Side-chain replacements in an antibody Fv directed at a bacteriophage protein

The site on this bacteriophage protein posed a mixed chemical problem: a helix displaying tryptophan among arginines lay near acidic residues, so a binder had to cover nonpolar surface while accommodating both kinds of charge. The structures and binding effects described here, however plausible, were computed rather than measured.

Target sequence: MYQYSFGNIDDDCDGPTIGGVEEFRSARWLIGRCGAEAFDAIEIGGLMFVNDGIAEPCTEPDDVPAFYSVYLHYADGHGHGVDCVGDFAAAERARAYAAQIRDAFGWPITIDRTPA

Starting Fv: VH: EVQLVESGGGLVQPGGSLRLSCAASGFTFSRYWMNWVRQAPGKGLEWVGEIRVKAHGGTTHYAESVKGRFTISRDDSKNSLYLQMNSLKTEDTAVYYCARDGQEFDGGRVYFNEFAPWGQGTTVTVSS VL: DIVMTQTPLSLSVTPGQPASISCKSSQSLSILGVPLFLNWVLQKPGQSPQRLIYETSNRDSGVPDRFSGSGSGTDFTLKISRVEAEDVGVYYCMQDMKTITFGQGTKLEIK

A model of the two together, with the target as the first chain:
């Protein structure tokens, strides 16, 4: 389960940024600071709001996602679980973004929870 | 207002130990990577080490000059960053600064890279 | 570690004249062609360091537009279009890719 916070808590921000230049900047920053060897997979999830400002992964067939997130999965010995590198209103945008990262770095997309 | 305040500096003999503190306020400390940086008298800035957020195991990295002697830790419940310095040498004499780094979101994006603010510094003098 | 090499190490500038500081890194600071990991820090006399430029070319809040940063790969430049008396201090380039390292510093003085 991922606890999701809207924007930077130290800035006045009301929600997730929909894909764009800031999304690629987040991925590049994380990969640069950790090194490419720190990651081994890409994951795409659908998220739904359960409270104001709190989102959880869609896990049931009839869950309706409010947005989709792209994550980098940490390789063994480099971290735990995943970090989000982008949030998107449209599933197609999330898939395209994940594919760009895959094509650049060679990590497989191992989980894709977007609708068909 | 975002603030970082270092404390715990002083005079210590070679081979001694000292613990520095950095009190954070005005931001969500637990979501930020944090750094220690030092400046010897009349010299430039030298990175000492970093500590990442506890969601990632609180991973630390150190400059080669301090590895094995210095330990960085954090207490997110107290909004505090620490530097434990052991086996001190005269070349460790410096002003020590803490500096805020990038923000990580639990389930969110990392997109806020801040080497701002820096604290005011605390002075460590290692001499016989 | 990534070595950061600054030139010059000292500048003496007449007020109103331009200044330029070069910083070279031993490795590329770009990911997919974007140089995110080069920063400029100013330490004014008697003060703590303060961030001036982040991500190569972005001025921090309150930094005058006479300051500009540029570069990519391994070669970076800080320019001051018209030096003012309050610009005195030591300028450091800093990389924060993987680890953090600083250039040697460039001391700017008014003559």
């Amino acid at each position: 389960m991922y606890q999701y916070s809207f924007g930077n808590i130290d800035d006045d921000c009301d929600g997730p940024t929909i894909g764009g230049v800031e999304e690629f900047r987040s991925a590049r920053w994380l990969i640069g600071r950790c090194g490419a060897e720190a990651f081994d997979a890409i994951e795409i999830g659908g998220l739904m709001f359960v409270n104001d400002g709190i989102a959880e992964p869609c896990t049931e067939p009839d869950d309706v996602p409010a947005f989709y997130s792209v994550y980098l999965h940490y390789a063994d010995g480099h971290g735990h679980g995943v970090d989000c590198v982008g949030d998107f209103a449209a599933a197609e945008r999330a898939r395209a973004y994940a594919a760009q990262i895959r094509d650049a770095f060679g990590w497989p997309i191992t989980i894709d929870r977007t609708p068909a | 207002e975002v603030q970082l305040v270092e404390s715990g500096g002083g005079l210590v003999q070679p081979g001694g130990s000292l613990r520095l503190s950095c009190a954070a306020s005005g931001f969500t400390f637990s979501r930020y990577w944090m750094n220690w940086v030092r400046q010897a008298p009349g010299k430039g800035l030298e990175w000492v080490g970093e500590i990442r957020v506890k969601a990632h195991g609180g991973t630390t990295h150190y400059a080669e000059s301090v590895k094995g002697r210095f330990t960085i830790s954090r207490d997110d419940s107290k909004n505090s960053l620490y530097l434990q310095m052991n086996s001190l040498k005269t070349e460790d004499t410096a002003v020590y600064y803490c500096a805020r780094d990038g923000q990580e979101f639990d389930g969110g994006r990392v997109y806020f890279n801040e080497f701002a603010p820096w604290g005011q510094g605390t002075t460590v003098t290692v001499s016989s | 570690d990534i070595v950061m090499t600054q030139t010059p190490l000292s500048l003496s500038v007449t007020p109103g004249q331009p200044a330029s500081i070069s910083c070279k890194s031993s490795q590329s600071l770009s990911i997919l062609g974007v140089p995110l990991f080069l920063n400029w820090v100013l330490q004014k006399p008697g003060q703590s360091p303060q961030r001036l430029i982040y991500e190569t070319s972005n001025r921090d809040s309150g930094v005058p537009d006479r300051f500009s940063g540029s570069g990519s790969g391994t070669d970076f430049t800080l320019k001051i279009s018209r030096v003012e008396a309050e610009d005195v201090g030591v300028y450091y380039c800093m990389q924060d890719m993987k680890t953090i390292t600083f250039g040697q510093g460039t001391k700017l003085e008014i003559k």

Residues were numbered sequentially along each chain, not by an antibody scheme. Initially, heavy-chain Glu50 and Asp101 and light-chain Asp96 formed salt bridges with target Arg33, while CDR-L1 lay against target Arg28, Trp29 and Gly32. Each mutant was made from, and compared with, the best design so far, termed the parent sequence.

The light-chain F37Y mutant was predicted to be a far weaker binder than the parent sequence. Phe37 had rested against target Trp29, Gly32 and Arg33. An added hydroxyl may have been hard to accommodate there, but the mutant could not be placed reliably on the target.

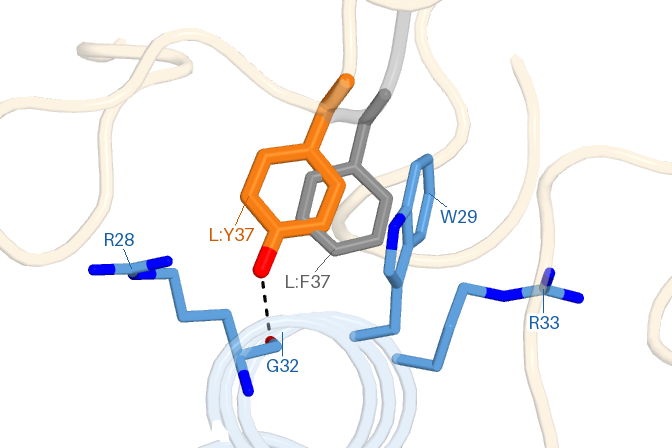
Light-chain F37Y is shown with target Arg28, Trp29, Gly32 and Arg33 (old side chain gray, new orange, target blue). Each close-up shows one of several predicted models, with close polar atoms joined by dashes; the description keeps to bonds found in a majority of the models.

With heavy-chain Y32I in place, the modelled binder underperformed the parent sequence. Tyr32 in CDR-H1 had touched and hydrogen-bonded to target Asp10. Isoleucine, whose side chain cannot donate that bond, kept no stable contact, and the Fv shifted.

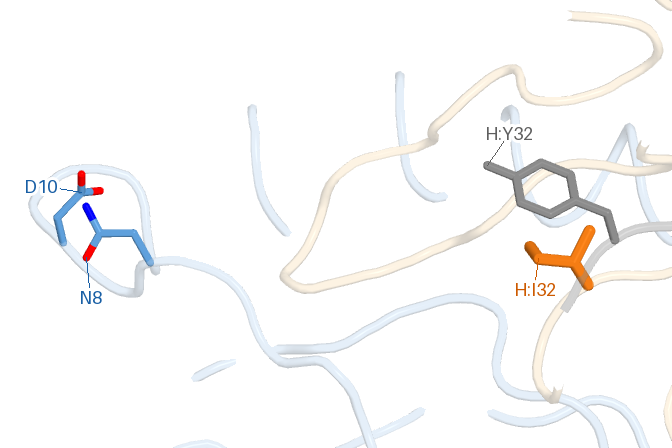
Heavy-chain Y32I is shown with target Asn8 and Asp10.

With heavy-chain G57R/N113Y, the Fv was expected to bind less avidly. Arg57 lay against target His80, which glycine had only grazed, while position 113 made no lasting contact before or after. The Fv moved, breaking the salt bridge from heavy-chain Arg109 to target Glu23. This mutant alone could not assign the loss to either replacement.

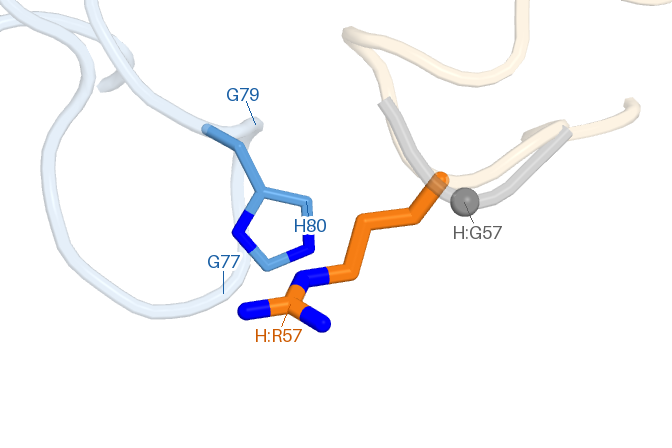
Heavy-chain G57R is shown with target Gly77, Gly79 and His80, the old binder superposed on the new pose.

Predicted binding moved downward after heavy-chain Y32H. Although aromatic and polar, histidine also lost the contacts with target Asp10, and the pose changed. Together with Y32I, this suggested that the starting pose relied on the reach of the tyrosine hydroxyl.

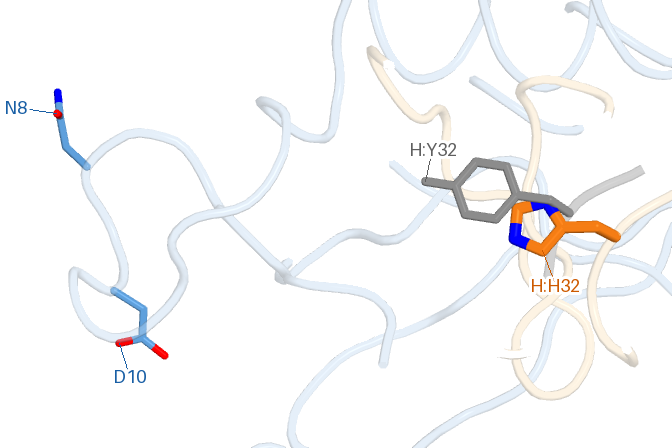
Heavy-chain Y32H is shown with target Asn8 and Asp10.

Relative to the parent sequence, heavy-chain G57R/V110I was predicted to bind about the same. Arg57 again met target His80. Val110 had contacted target Trp29 and made a backbone hydrogen bond to Ser26, whereas Ile110 only brushed target Ser26 and Leu30. Gain and loss may have offset each other.

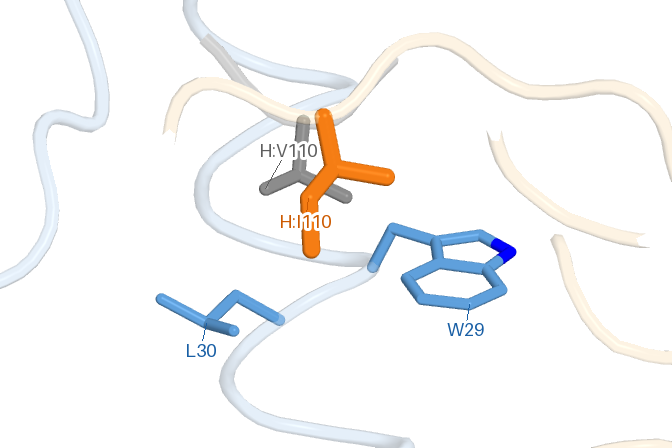
Heavy-chain V110I is shown with target Trp29 and Leu30.

The binder carrying heavy-chain Q103H showed essentially no change in computed affinity. Gln103 had only skimmed target Asn8 and Ile9, and histidine found no steady partner, so little appeared to be at stake in this pose.

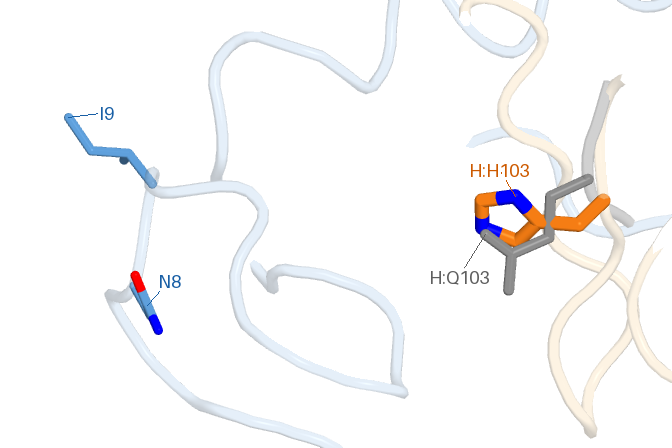
Heavy-chain Q103H is shown with target Asn8 and Ile9.

Versus the parent sequence, the heavy-chain R52T mutant was predicted to be much the weaker binder. Arg52 in CDR-H2 had made only marginal contact with target Arg33 and Cys34, and the mutant yielded no dependable pose. Such light contact did not explain so large a loss; the arginine may have supported neighboring loops.

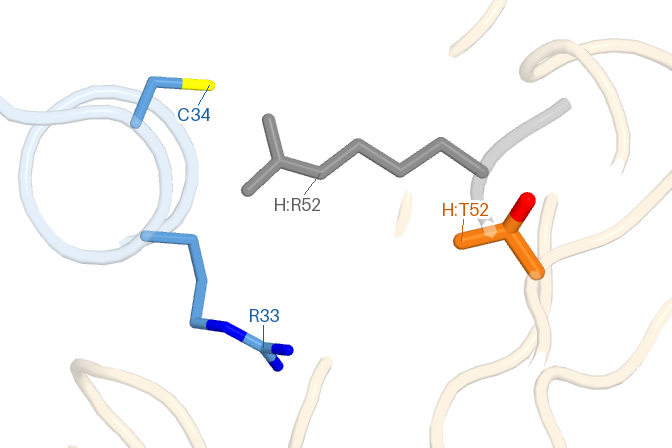
Heavy-chain R52T is shown with target Arg33 and Cys34.

With heavy-chain N113Y alone, the modelled binder outperformed the parent sequence and replaced it. Neither side chain steadily touched the target, so the benefit was probably indirect, perhaps through the shape of CDR-H3. In the shifted pose, heavy-chain His56 exchanged its hydrogen bond to target Asp83 for bonds to the backbone of His80 and Val82, and heavy-chain Gln103 reached target Trp29. The result implicated G57R in the earlier G57R/N113Y loss, although it had been tolerated alongside V110I.

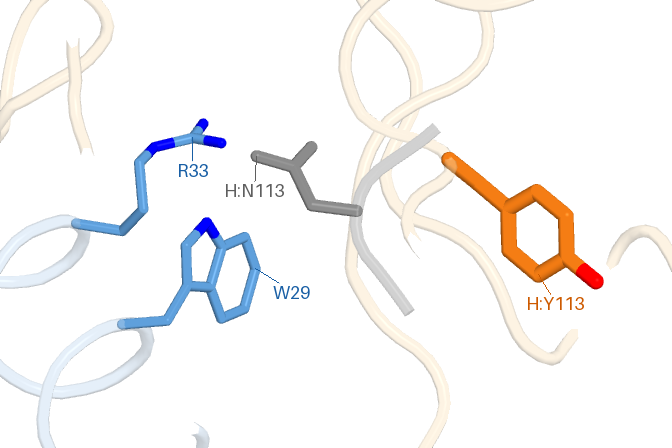
Heavy-chain N113Y is shown with target Trp29 and Arg33.

With heavy-chain R31N/F115Y, the Fv was expected to bind more avidly, and both replacements were carried forward. Neither position had a persistent target contact before or after, and neither could be credited separately. The pose moved again: heavy-chain His56 hydrogen-bonded to target Tyr74 and Asp83, and target Trp29 gained heavy-chain Phe105 as a neighbor while losing heavy-chain Trp33.

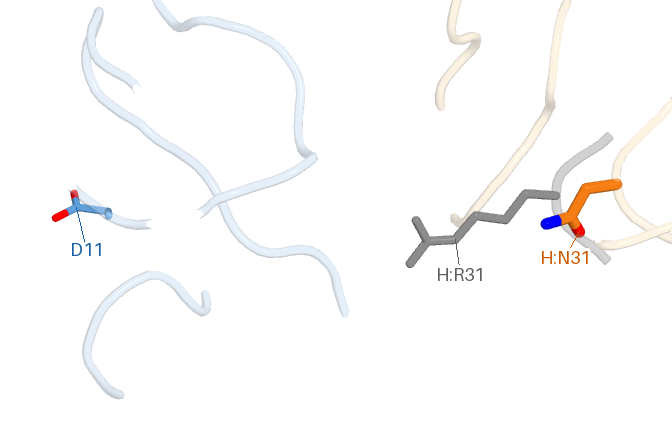
Heavy-chain R31N is shown with target Asp11.

Computed binding fell sharply after heavy-chain R109L/light-chain I100H. Arg109 had by then acquired a salt bridge to target Asp87 and a hydrogen bond to Ser69, while lying against Tyr4, Pro16 and Cys84. Leucine could supply neither polar interaction and met target Leu30 instead. Light-chain His100 added a hydrogen bond to target Arg33, but the altered pose brought heavy-chain Glu104 near the like-charged target Asp83. Loss of the arginine was a plausible cause, though not isolated.

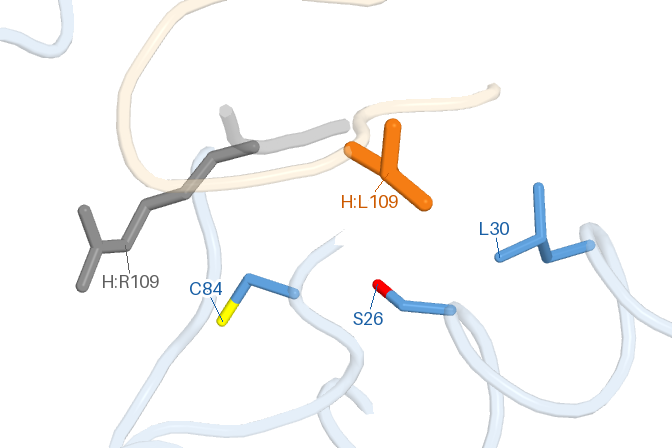
Heavy-chain R109L is shown with target Ser26, Leu30 and Cys84, the old binder superposed on the new pose.

Relative to the parent sequence, heavy-chain R109H/Y111N was predicted to bind worse. His109 hydrogen-bonded to target Tyr4 and Asp87 but lacked the salt bridge, and the smaller Asn111 gave up the tyrosine's contacts with target Gly15 and Pro16. Either the lost charge or the lost ring could have been responsible.

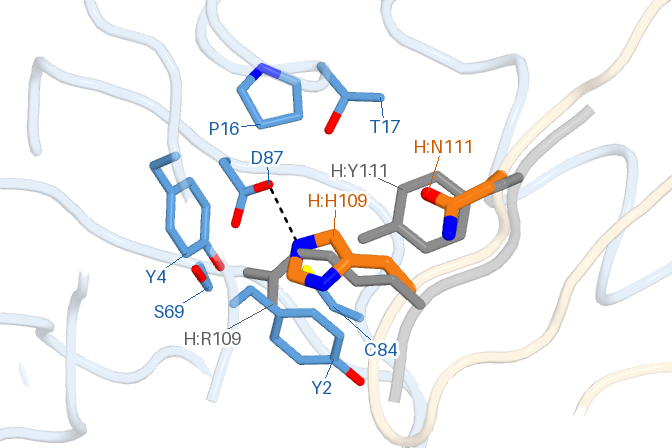
Heavy-chain R109H/Y111N is shown with target residues including Tyr4, Pro16, Ser69 and Asp87.

The binder carrying heavy-chain V110I/light-chain K98Q showed a gain in predicted affinity and became the parent sequence. Ile110 kept valine's contacts with target Ser26 and Trp29 and extended to Leu30, while heavy-chain Tyr111 gained contacts with target Phe6 and Cys13. Gln98 merely grazed target Gly32, giving up lysine's backbone hydrogen bonds and its salt bridge to target Glu37. Isoleucine appeared to fit this pose better than the earlier one, but the two contributions were not separated.

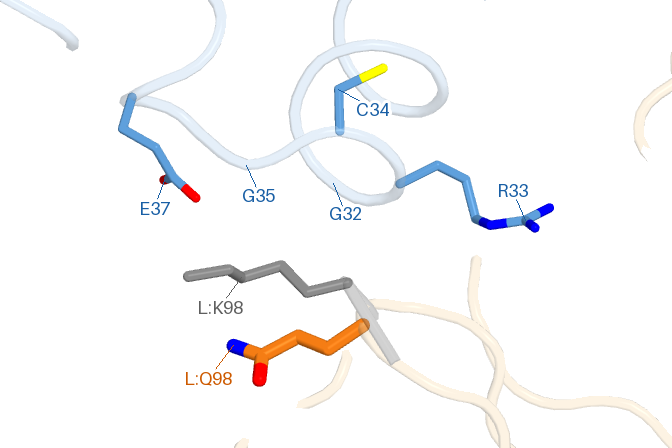
Light-chain K98Q is shown with target Gly32, Arg33, Cys34, Gly35 and Glu37.

The heavy-chain Y113W/light-chain L32I mutant was computed to be by far the weaker binder. Tyr113 had come to rest on target Cys13, whereas the bulkier tryptophan met target Arg25. Light-chain Ile32 kept the backbone hydrogen bond to target Arg28 and touched Ala104 and Phe105, but lost leucine's packing against Phe24 and Arg28. Either change in shape may have caused the shift that took heavy-chain Gln103 and Phe105 off target Trp29.

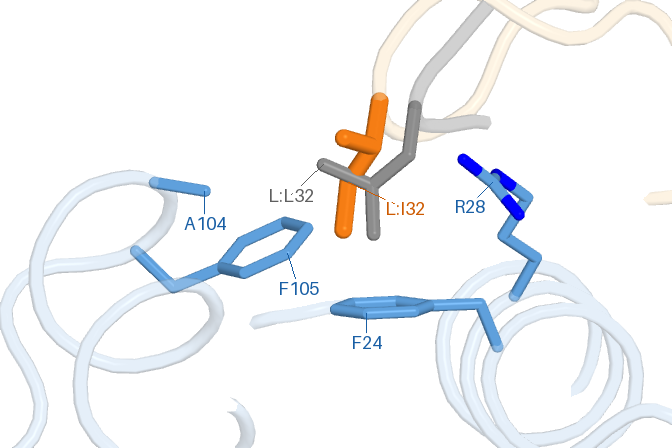
Light-chain L32I is shown with target Phe24, Arg28, Ala104 and Phe105.

With heavy-chain Y115F/light-chain D60A in place, the modelled binder underperformed the parent sequence. Neither position engaged the target steadily in either form, so direct contacts offered no explanation. Removing the hydroxyl or the carboxylate may have altered the loops, since the Fv shifted and heavy-chain His56 and Phe105 left target Tyr74 and Trp29, respectively.

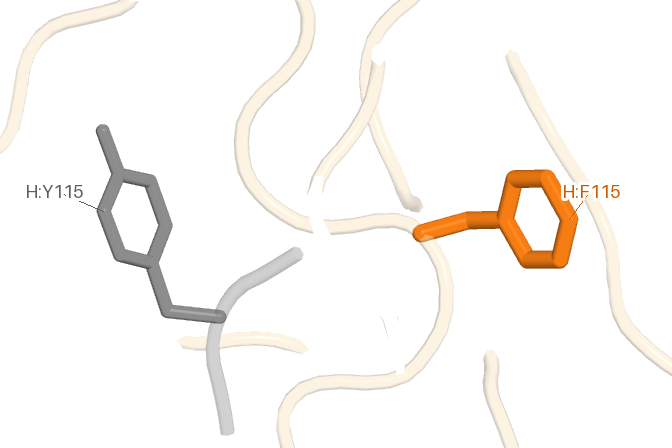
Heavy-chain Y115F is shown with the old binder superposed on the new pose and no target residue near enough to draw.

With heavy-chain Y113H/E114A, the Fv was expected to bind far less avidly. His113 lost tyrosine's contact with target Cys13. Ala114 removed a charge repulsion with target Asp12, but also lost glutamate's packing and backbone hydrogen bond there. Because alanine retains the same backbone groups, this suggested a displaced loop, as did the broken bond between heavy-chain Tyr111 and target Phe6.

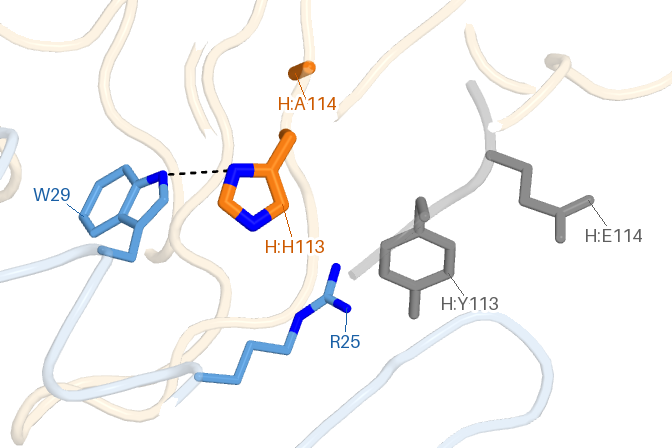
Heavy-chain Y113H/E114A is shown with target Arg25 and Trp29, the old binder superposed on the new pose.

The best design overall combined heavy-chain R31N/V110I/N113Y/F115Y with light-chain K98Q. It was predicted to bind far better than the starting Fv, through a confidently modelled interface.

Final Fv: VH: EVQLVESGGGLVQPGGSLRLSCAASGFTFSNYWMNWVRQAPGKGLEWVGEIRVKAHGGTTHYAESVKGRFTISRDDSKNSLYLQMNSLKTEDTAVYYCARDGQEFDGGRIYFYEYAPWGQGTTVTVSS VL: DIVMTQTPLSLSVTPGQPASISCKSSQSLSILGVPLFLNWVLQKPGQSPQRLIYETSNRDSGVPDRFSGSGSGTDFTLKISRVEAEDVGVYYCMQDMQTITFGQGTKLEIK

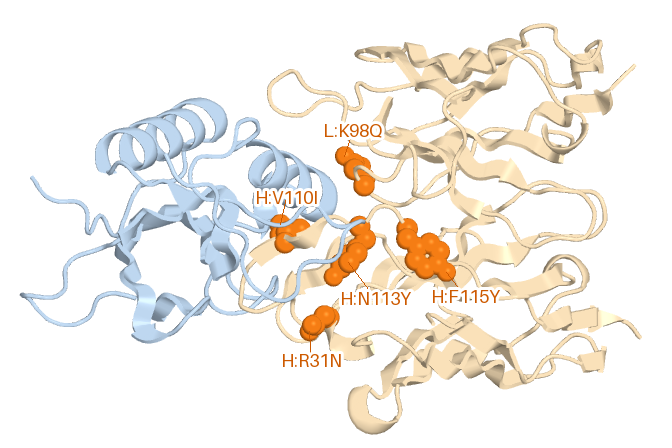
The final complex is shown with the target pale blue, the binder pale orange and the replaced side chains as orange spheres.

The predictions favored a binder with acidic partners for the helix's arginines: heavy-chain Glu50 and Asp101 for target Arg33, and light-chain Glu55 for target Arg25, although none was varied. Nonpolar side chains covered target Trp29, notably heavy-chain Phe105, Ile110 and Phe112 and light-chain Phe37, while light-chain Leu32 met target Phe24 and Phe105. In the heavy chain, the models preferred a long cation at 109 for target Asp87, tyrosines at 111 and 113 against the target's N-terminal loop, and retention of Tyr32, Arg52, Glu114 and Tyr115. They disfavored a hydroxyl at light-chain 37 and shorter side chains at heavy-chain 32 and 52. On the evidence of paired replacements only, they also disfavored branching near the backbone at light-chain 32, exchanging heavy-chain Tyr113 for a larger or smaller ring, and trimming heavy-chain 109, 111 or 114.